User: The target is a transposase from Bacillaceae, possibly just one domain: MPYHKNKMAAFEAAQNGMRKVTDVYVNLQAMKHDPEFGREVKRFWEEINEAYQQVENADEVASEHQREQLSEFRETLKQYVSELNEYNDLR
The starting nanobody, numbered sequentially, is: QVQLQESGGGLVQAGGSLRLSCAASEHISSILYVGWFRQAPGKEREFVAAINLFDGSTYYADSVKGRFTISRDNAKRTQYLQMSSLKPEDTAVYYCAAAALISRDRFVRRADYWGQGTQVTVSS

A model of the two together, with the target as the first chain:
Amino acid sequence: MPYHKNKMAAFEAAQNGMRKVTDVYVNLQAMKHDPEFGREVKRFWEEINEAYQQVENADEVASEHQREQLSEFRETLKQYVSELNEYNDLR
Amino acid sequence: QVQLQESGGGLVQAGGSLRLSCAASEHISSILYVGWFRQAPGKEREFVAAINLFDGSTYYADSVKGRFTISRDNAKRTQYLQMSSLKPEDTAVYYCAAAALISRDRFVRRADYWGQGTQVTVSS
Repeated sequence: MPYHKNKMAAFEAAQNGMRKVTDVYVNLQAMKHDPEFGREVKRFWEEINEAYQQVENADEVASEHQREQLSEFRETLKQYVSELNEYNDLR
Repeated sequence: QVQLQESGGGLVQAGGSLRLSCAASEHISSILYVGWFRQAPGKEREFVAAINLFDGSTYYADSVKGRFTISRDNAKRTQYLQMSSLKPEDTAVYYCAAAALISRDRFVRRADYWGQGTQVTVSS
């Protein structure tokens, strides 16, 4: 990616990734008795991983203000990892 | 506080083998990756190997691929690094590490937990 021409696009991608993973998380709360729960947990992991890559991409070109927000996104993703481990009995 | 504890380091001749172990003192609910880094004197800490706890995927630095194998015993919360065909340039302090997530570069600064390090010395 060109270094500075994609600054706004990179941050927007991170925001969109966070929105997607949060949507999956909310769906999981409503699905605990659904037969598709296990498949949605796998999707949760996939979206966590994708959002994290988008956050890291954005961090490479972020302003100081954006880096504060990206740090908050990173902490939210760590909380989602803890939830994922609970769902899958991960270590 | 969670502690990672390495063992198995030592002195070995070039071409030899060594197995490192690392155990966590307690459960860590927020990690998906466990692995190993190393640091030679005067150099930056570099990634060696990692394993993803969700799907079992393994990752290796190019410099060790084919010679080192990472494995994990989830019941014991212990990861292992089997090192074979050791070279003098493998001499370093080896650190156990754990992280919630890693970047596509897999390097150093994002590990959430670190062990104290164990010395591996490979003589010619």

Reply: Every structure and binding outcome here comes from computational prediction, not from laboratory measurement.

User: Does G56D+S103D make this binder stickier to the target?

Reply: Yes, it is predicted to be stickier. In CDR3, Ser103 only grazes the target, whereas Asp103 hydrogen-bonds to target Gln53 and rests against Glu56 despite their like charges. Binder Asp105 and Arg106 also gain hydrogen bonds. Position 56 in CDR2 makes no steady contact either way, though this pair cannot separate the two effects. The variant becomes the template.

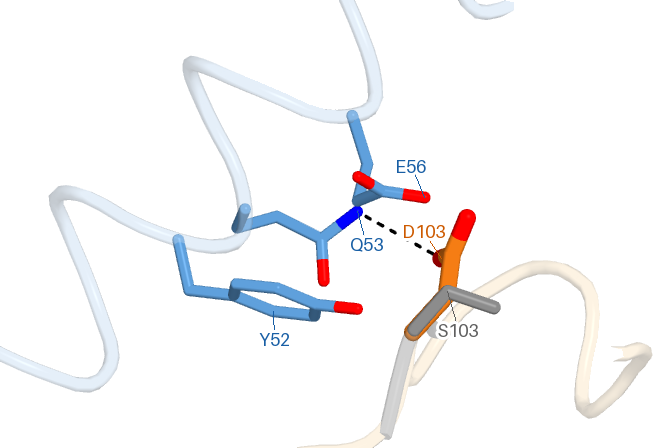
S103D beside target Tyr52, Gln53 and Glu56, with the old side chain gray, the new orange and the target blue. These views use one predicted model apiece and draw its polar contacts as dashes; the text goes by what most predictions agree on, which may be fewer bonds.

User: Indicate whether A100E+I102F raises, lowers or preserves binding.

Reply: It sharply lowers predicted binding, leaving no reliable pose. In the template's CDR3, Ala100 sits against target Lys78 and Val81, while Ile102 skims Tyr52. Either larger replacement might crowd the loop.

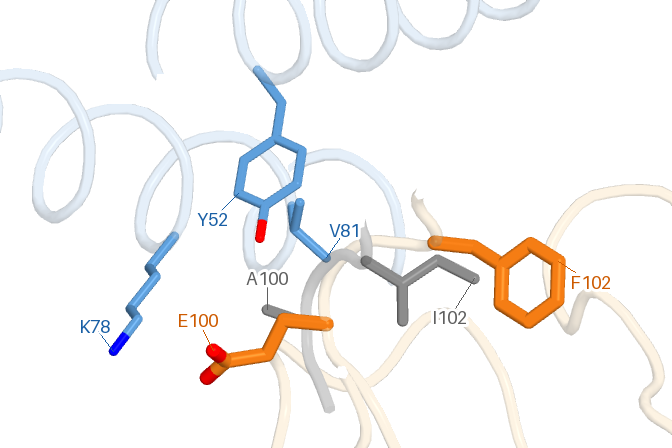
A100E+I102F with target Tyr52, Lys78 and Val81.

User: What happens to affinity with L53W+A100E?

Reply: Predicted affinity falls. Glu100 loses alanine's close fit against target Lys78 and Val81, with no salt bridge to compensate. In CDR2, Trp53 gives up leucine's faint contact with target Arg91. Either substitution could be responsible.

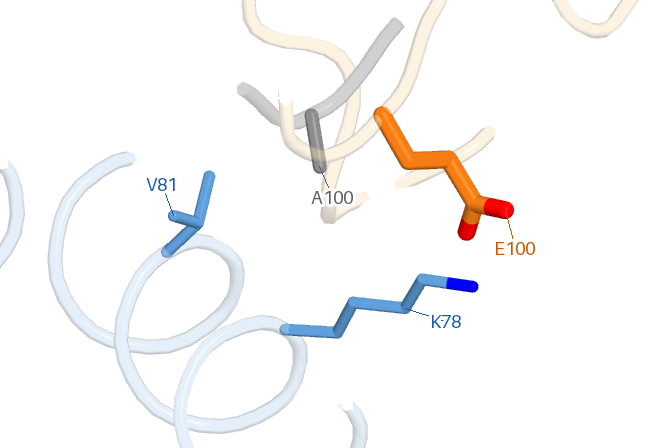
A100E with target Lys78 and Val81.

User: Does L32G+D105K make the binder stickier?

Reply: Yes, much stickier in the prediction, although both positions lose contacts. Leu32 in CDR1 lies against target Trp45, Val81 and Leu84, while glycine hardly reaches the surface. Lys105 drops aspartate's hydrogen bond to target Gln53, and binder Arg104 now leans on Asn49. Glycine may let the loops settle, or lysine may suit the acidic target helix, but neither is tested alone. This is the new template.

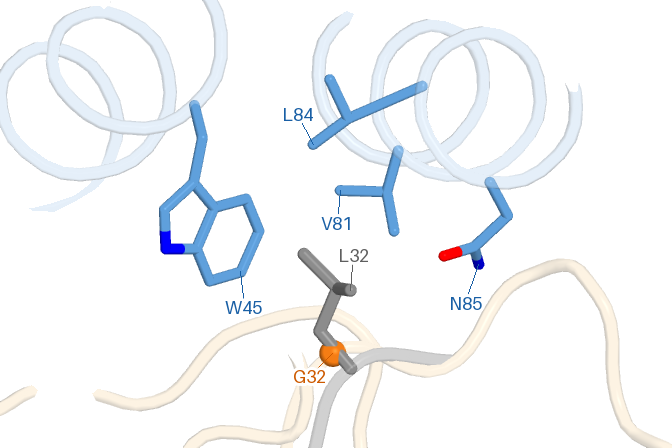
L32G with target Trp45, Val81, Leu84 and Asn85.

User: Does S29Q+I102Y raise, lower or preserve binding?

Reply: It greatly lowers modelled binding, and the binder cannot be placed with confidence. In the template, CDR1's Ser29 has a backbone hydrogen bond to target Asn85, and Ile102 brushes Tyr52. Both replacements add bulk, which may disturb the loops.

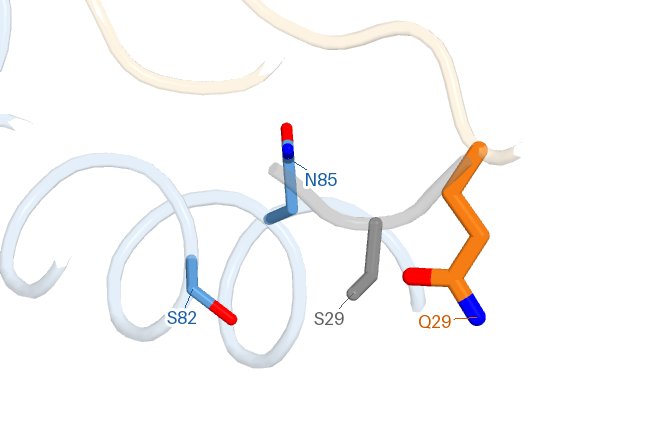
S29Q near target Ser82 and Asn85, overlaid on the template's pose.

User: What happens to affinity when D103E+R106S is introduced?

Reply: Computed affinity falls steeply, with no dependable pose. The template's Asp103 bonds to target Gln53, and Arg106 bonds to Asn57 and forms a salt bridge with Glu60. Glutamate's extra length may spoil the first contact, and serine cannot replace the salt bridge.

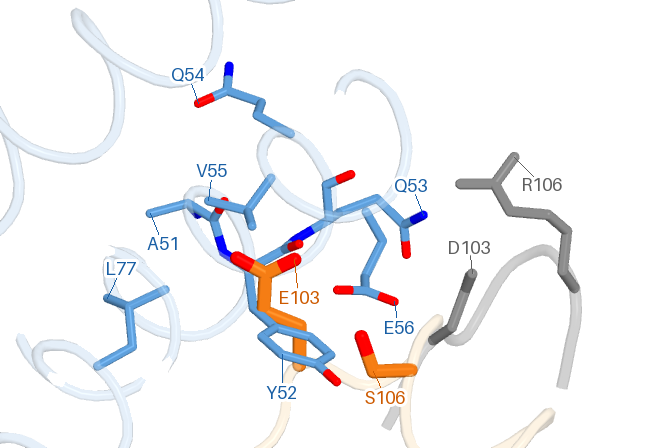
D103E near target Tyr52, Gln53 and Glu56, overlaid on the template's pose.

User: Is the binder stickier with S30Y?

Reply: No, it is predicted to be far less sticky. Ser30 in CDR1 lightly touches target Val81, Ser82 and Asn85. Tyrosine instead lies against Trp45, Leu84 and Asn88 and hydrogen-bonds to Arg91, while binder Arg104 leaves Asn49. Accommodating the ring may shift the binder unfavorably, despite the added contacts.

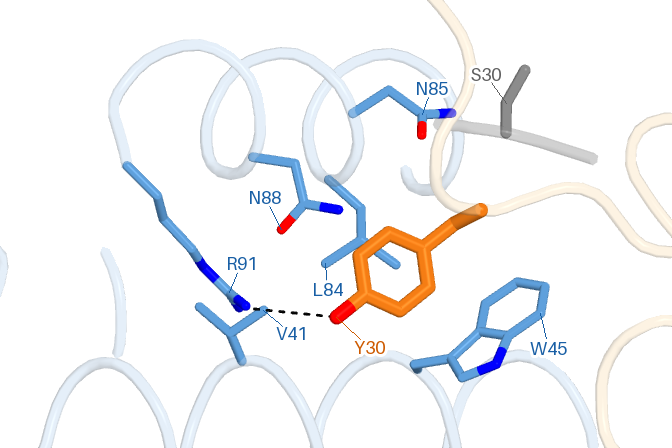
S30Y with target Trp45, Leu84, Asn88 and Arg91, with the template laid onto the variant's pose.

User: Indicate whether Y33D+I102P raises, lowers or preserves binding.

Reply: It lowers predicted binding severely, and no trustworthy pose emerges. The template's Tyr33, in CDR1, rests on target Trp45 and hydrogen-bonds to Asn49. Aspartate lacks that ring and reach, while proline at the lightly touching position 102 may distort CDR3.

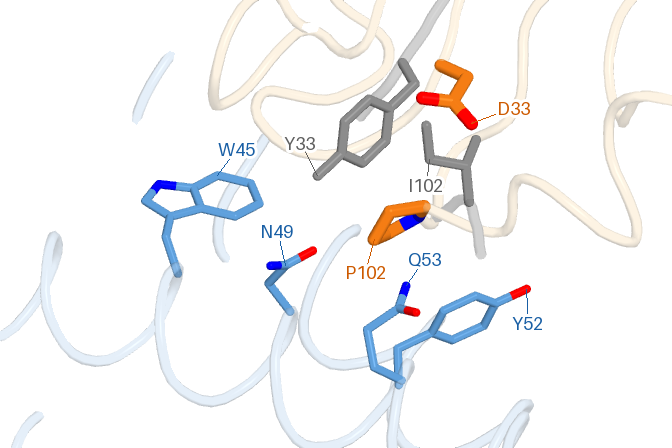
Y33D+I102P with target Trp45, Asn49, Tyr52 and Gln53.

User: How does affinity respond to G32H+D103N?

Reply: It is expected to drop sharply, and the pose becomes uncertain. Histidine puts bulk where Gly32 just skirts target Trp45 and Val81. Asparagine keeps Asp103's size but changes its charge and its hydrogen-bonding options toward target Gln53. Either could matter.

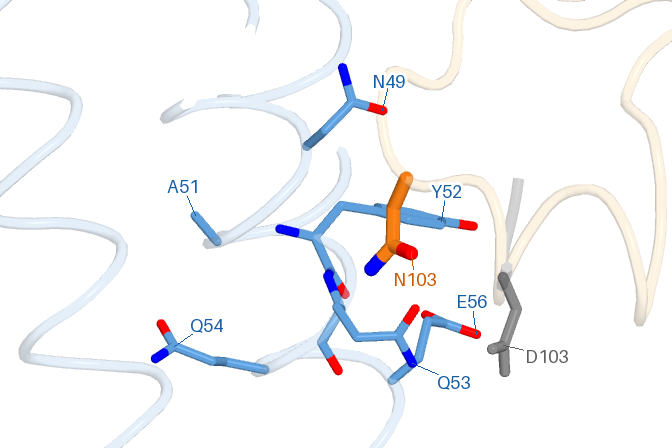
D103N near target Tyr52, Gln53 and Glu56, overlaid on the template's pose.

User: Does I102F alone make the binder stickier?

Reply: No, the prediction is less sticky. Like isoleucine, phenylalanine only grazes the target around Tyr52. Neighboring Leu101, however, loses contact with target Trp45 and Ile48, outweighing, it seems, a new salt bridge from binder Arg110 to Asp59. Ile102 may matter by positioning its neighbor.

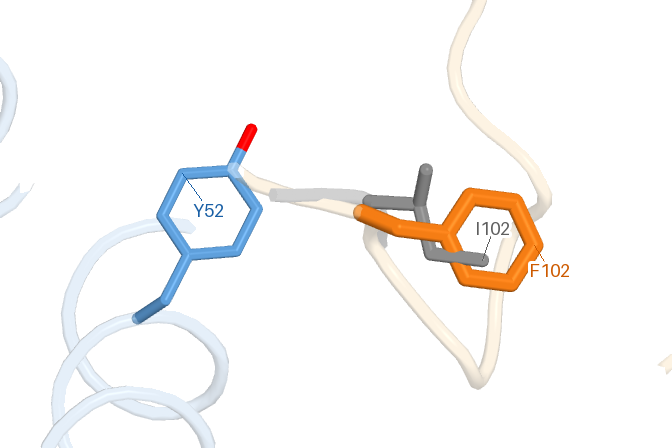
I102F beside target Tyr52.

User: Does I31L+R106G raise, lower or preserve binding?

Reply: It lowers computed binding substantially. Leu31 in CDR1 gains a backbone hydrogen bond to target Asn85, but Gly106 loses arginine's hold on Asn57 and Glu60. Binder Lys105 takes over the Glu60 salt bridge, while Asp103 loses its bond to Gln53. Removing arginine is the likelier cause, though it is not isolated.

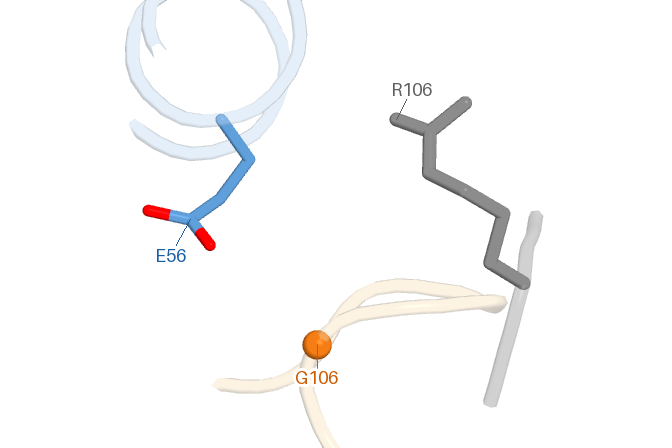
R106G near target Glu56, with the template laid onto the variant's pose.

User: What happens to affinity with S30D?

Reply: Predicted affinity rises. Like serine, Asp30 only brushes target Val81, Ser82 and Asn85, and binder Tyr33 now also rests against Asn49. These contacts explain little, but a small, negative side chain may help position CDR1. This variant becomes the template.

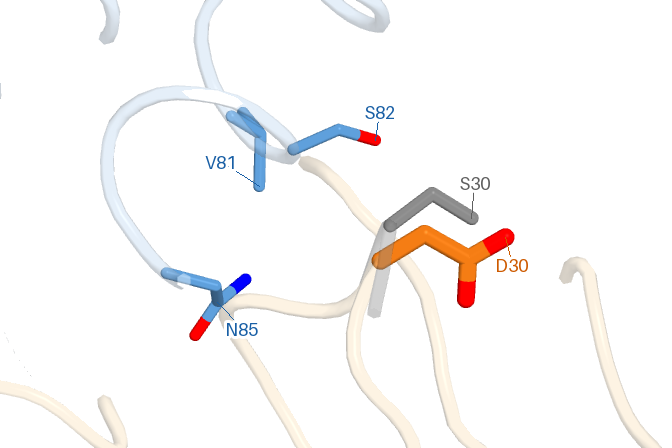
S30D with target Val81, Ser82 and Asn85.

User: Does D103S make the binder stickier?

Reply: No, it is modelled as much less sticky. Serine still lies against target Glu56 but loses the hydrogen bond to Gln53, and binder Arg106 loses its bond to Asn57. This isolated reversal suggests that Asp103 organizes CDR3's polar contacts, more than repaying any repulsion from Glu56.

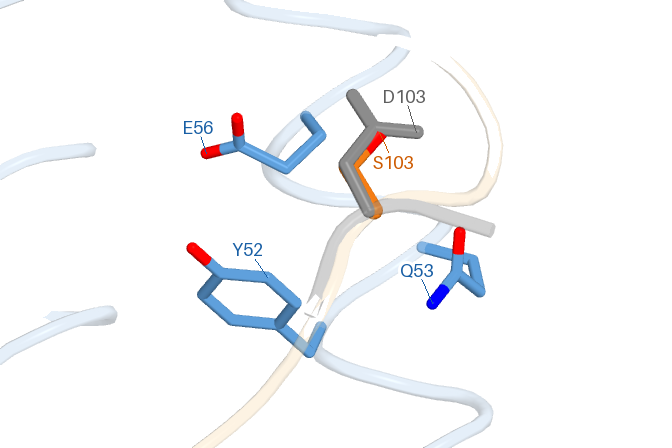
D103S with target Tyr52, Gln53 and Glu56.

User: Indicate whether I102Q raises, lowers or preserves binding.

Reply: It lowers predicted binding by a wide margin. Glutamine skims target Tyr52 much as isoleucine does, but binder Ala100 loses its fit against Val81, Leu101 against Trp45, and Tyr33 against Asn49. Isoleucine's branched, nonpolar shape probably supports the loop.

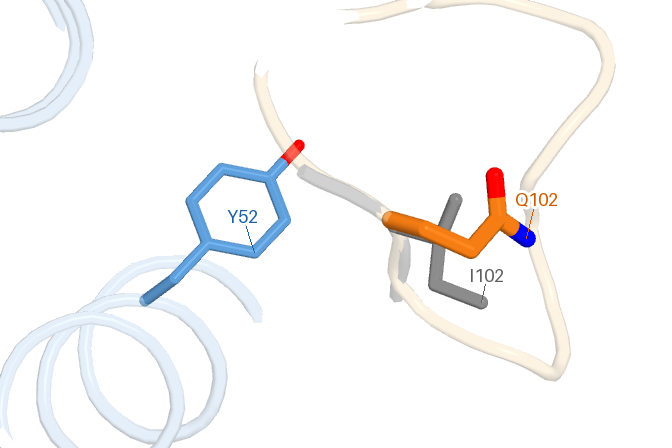
I102Q beside target Tyr52.

User: What does D112P do to affinity?

Reply: Computed affinity falls heavily. Proline removes the salt bridge between CDR3's Asp112 and target Lys78. Binder Ala100, Leu101 and Asp103 also lose contacts, so backbone distortion may compound the lost charge.

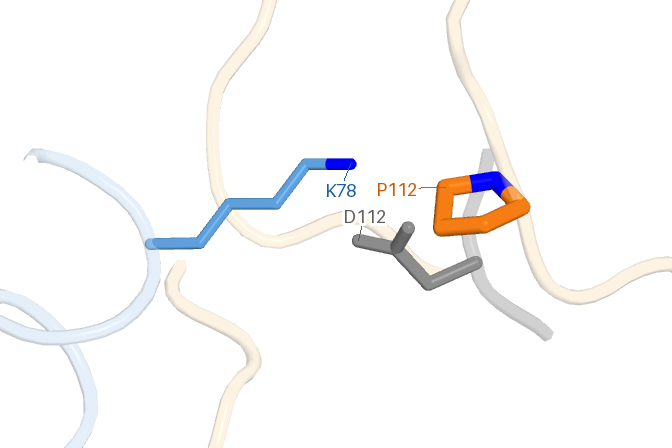
D112P near target Lys78.

User: Is the binder stickier with G32R+N52R?

Reply: No, it is predicted to be far less sticky, with no convincing pose. In the template, Gly32 lies near target Trp45, and Asn52 in CDR2 both touches and hydrogen-bonds to that tryptophan. Two long, charged arginines probably suit this largely hydrophobic patch poorly.

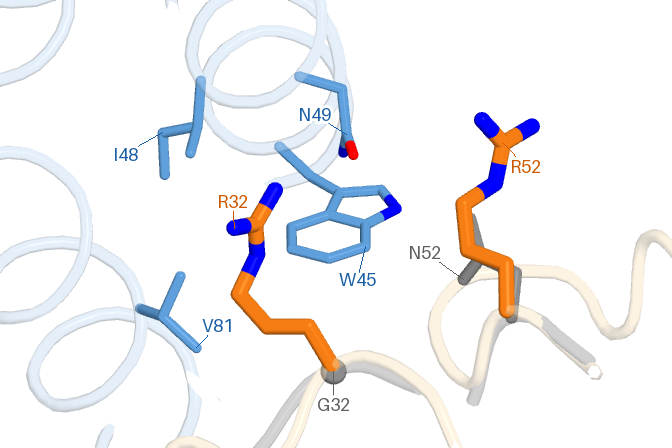
G32R+N52R near target Trp45, Ile48, Asn49 and Val81, overlaid on the template's pose.

User: Does D30N raise, lower or preserve binding?

Reply: It strongly lowers modelled binding. Asn30 sits closer against target Ser82 than aspartate does, yet binder Tyr33, Leu101 and Asp103 each lose a contact. Since the two side chains are similar in size, the negative charge seems to matter, although Asp30 forms no salt bridge.

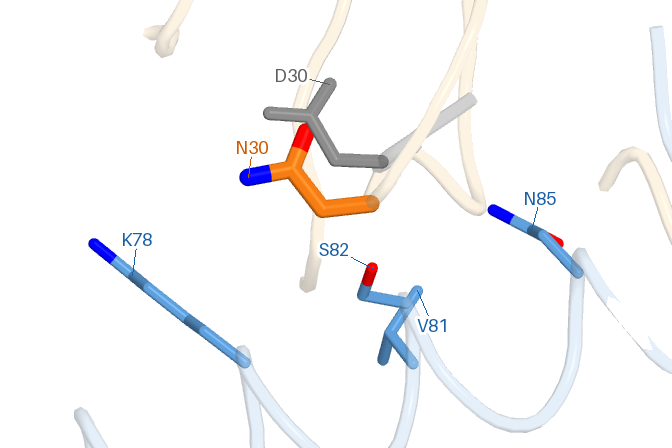
D30N with target Lys78, Val81, Ser82 and Asn85.

User: Which design is best overall, and what does this target want?

Reply: The best carries S30D+L32G+G56D+S103D+D105K. It has a confidently modelled interface and is predicted to bind far better than the starting nanobody: QVQLQESGGGLVQAGGSLRLSCAASEHISDIGYVGWFRQAPGKEREFVAAINLFDDSTYYADSVKGRFTISRDNAKRTQYLQMSSLKPEDTAVYYCAAAALIDRKRFVRRADYWGQGTQVTVSS

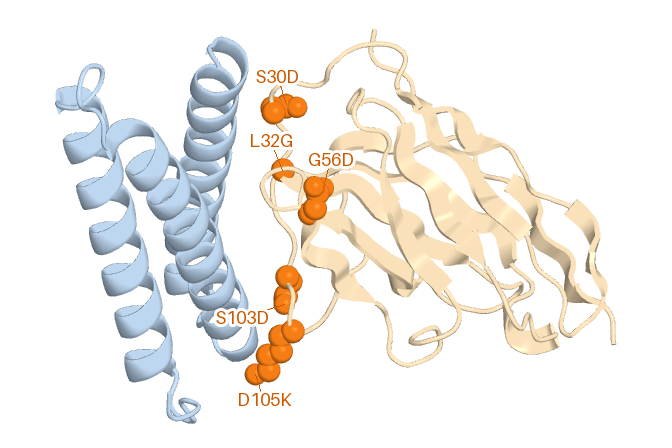
The final complex, with the target pale blue, the binder pale orange and side chains that differ from the start as orange spheres.

The predictions favor a snug, mostly nonpolar center on the target's helices. Binder Leu101 covers target Trp45, Ile48, Tyr52, Leu77 and Val81, with small Ala100 beside it against Lys78 and Val81. The binder's aromatic Tyr33 and Phe54 and polar Asn52 gather around target Trp45, while the backbone at positions 29 and 31 bonds to Asn85.

Around that center they favor specific polar partners: binder Asp103 for target Gln53, Arg106 for Asn57 and Glu60, Arg110 for Glu56, and Asp112 for Lys78. They also prefer Asp30 and Ile102, which hardly touch the target and may shape the loops. Gly32 and Lys105 are supported only as a pair, and the binder's Asp56 has no evident role.

They disfavor a bulky ring or a neutral amide at binder position 30, replacing Ile102 or Asp103, and proline at 112. With less certainty, because those substitutions come in pairs, they also disfavor enlarging positions 32 and 100 or removing Arg106.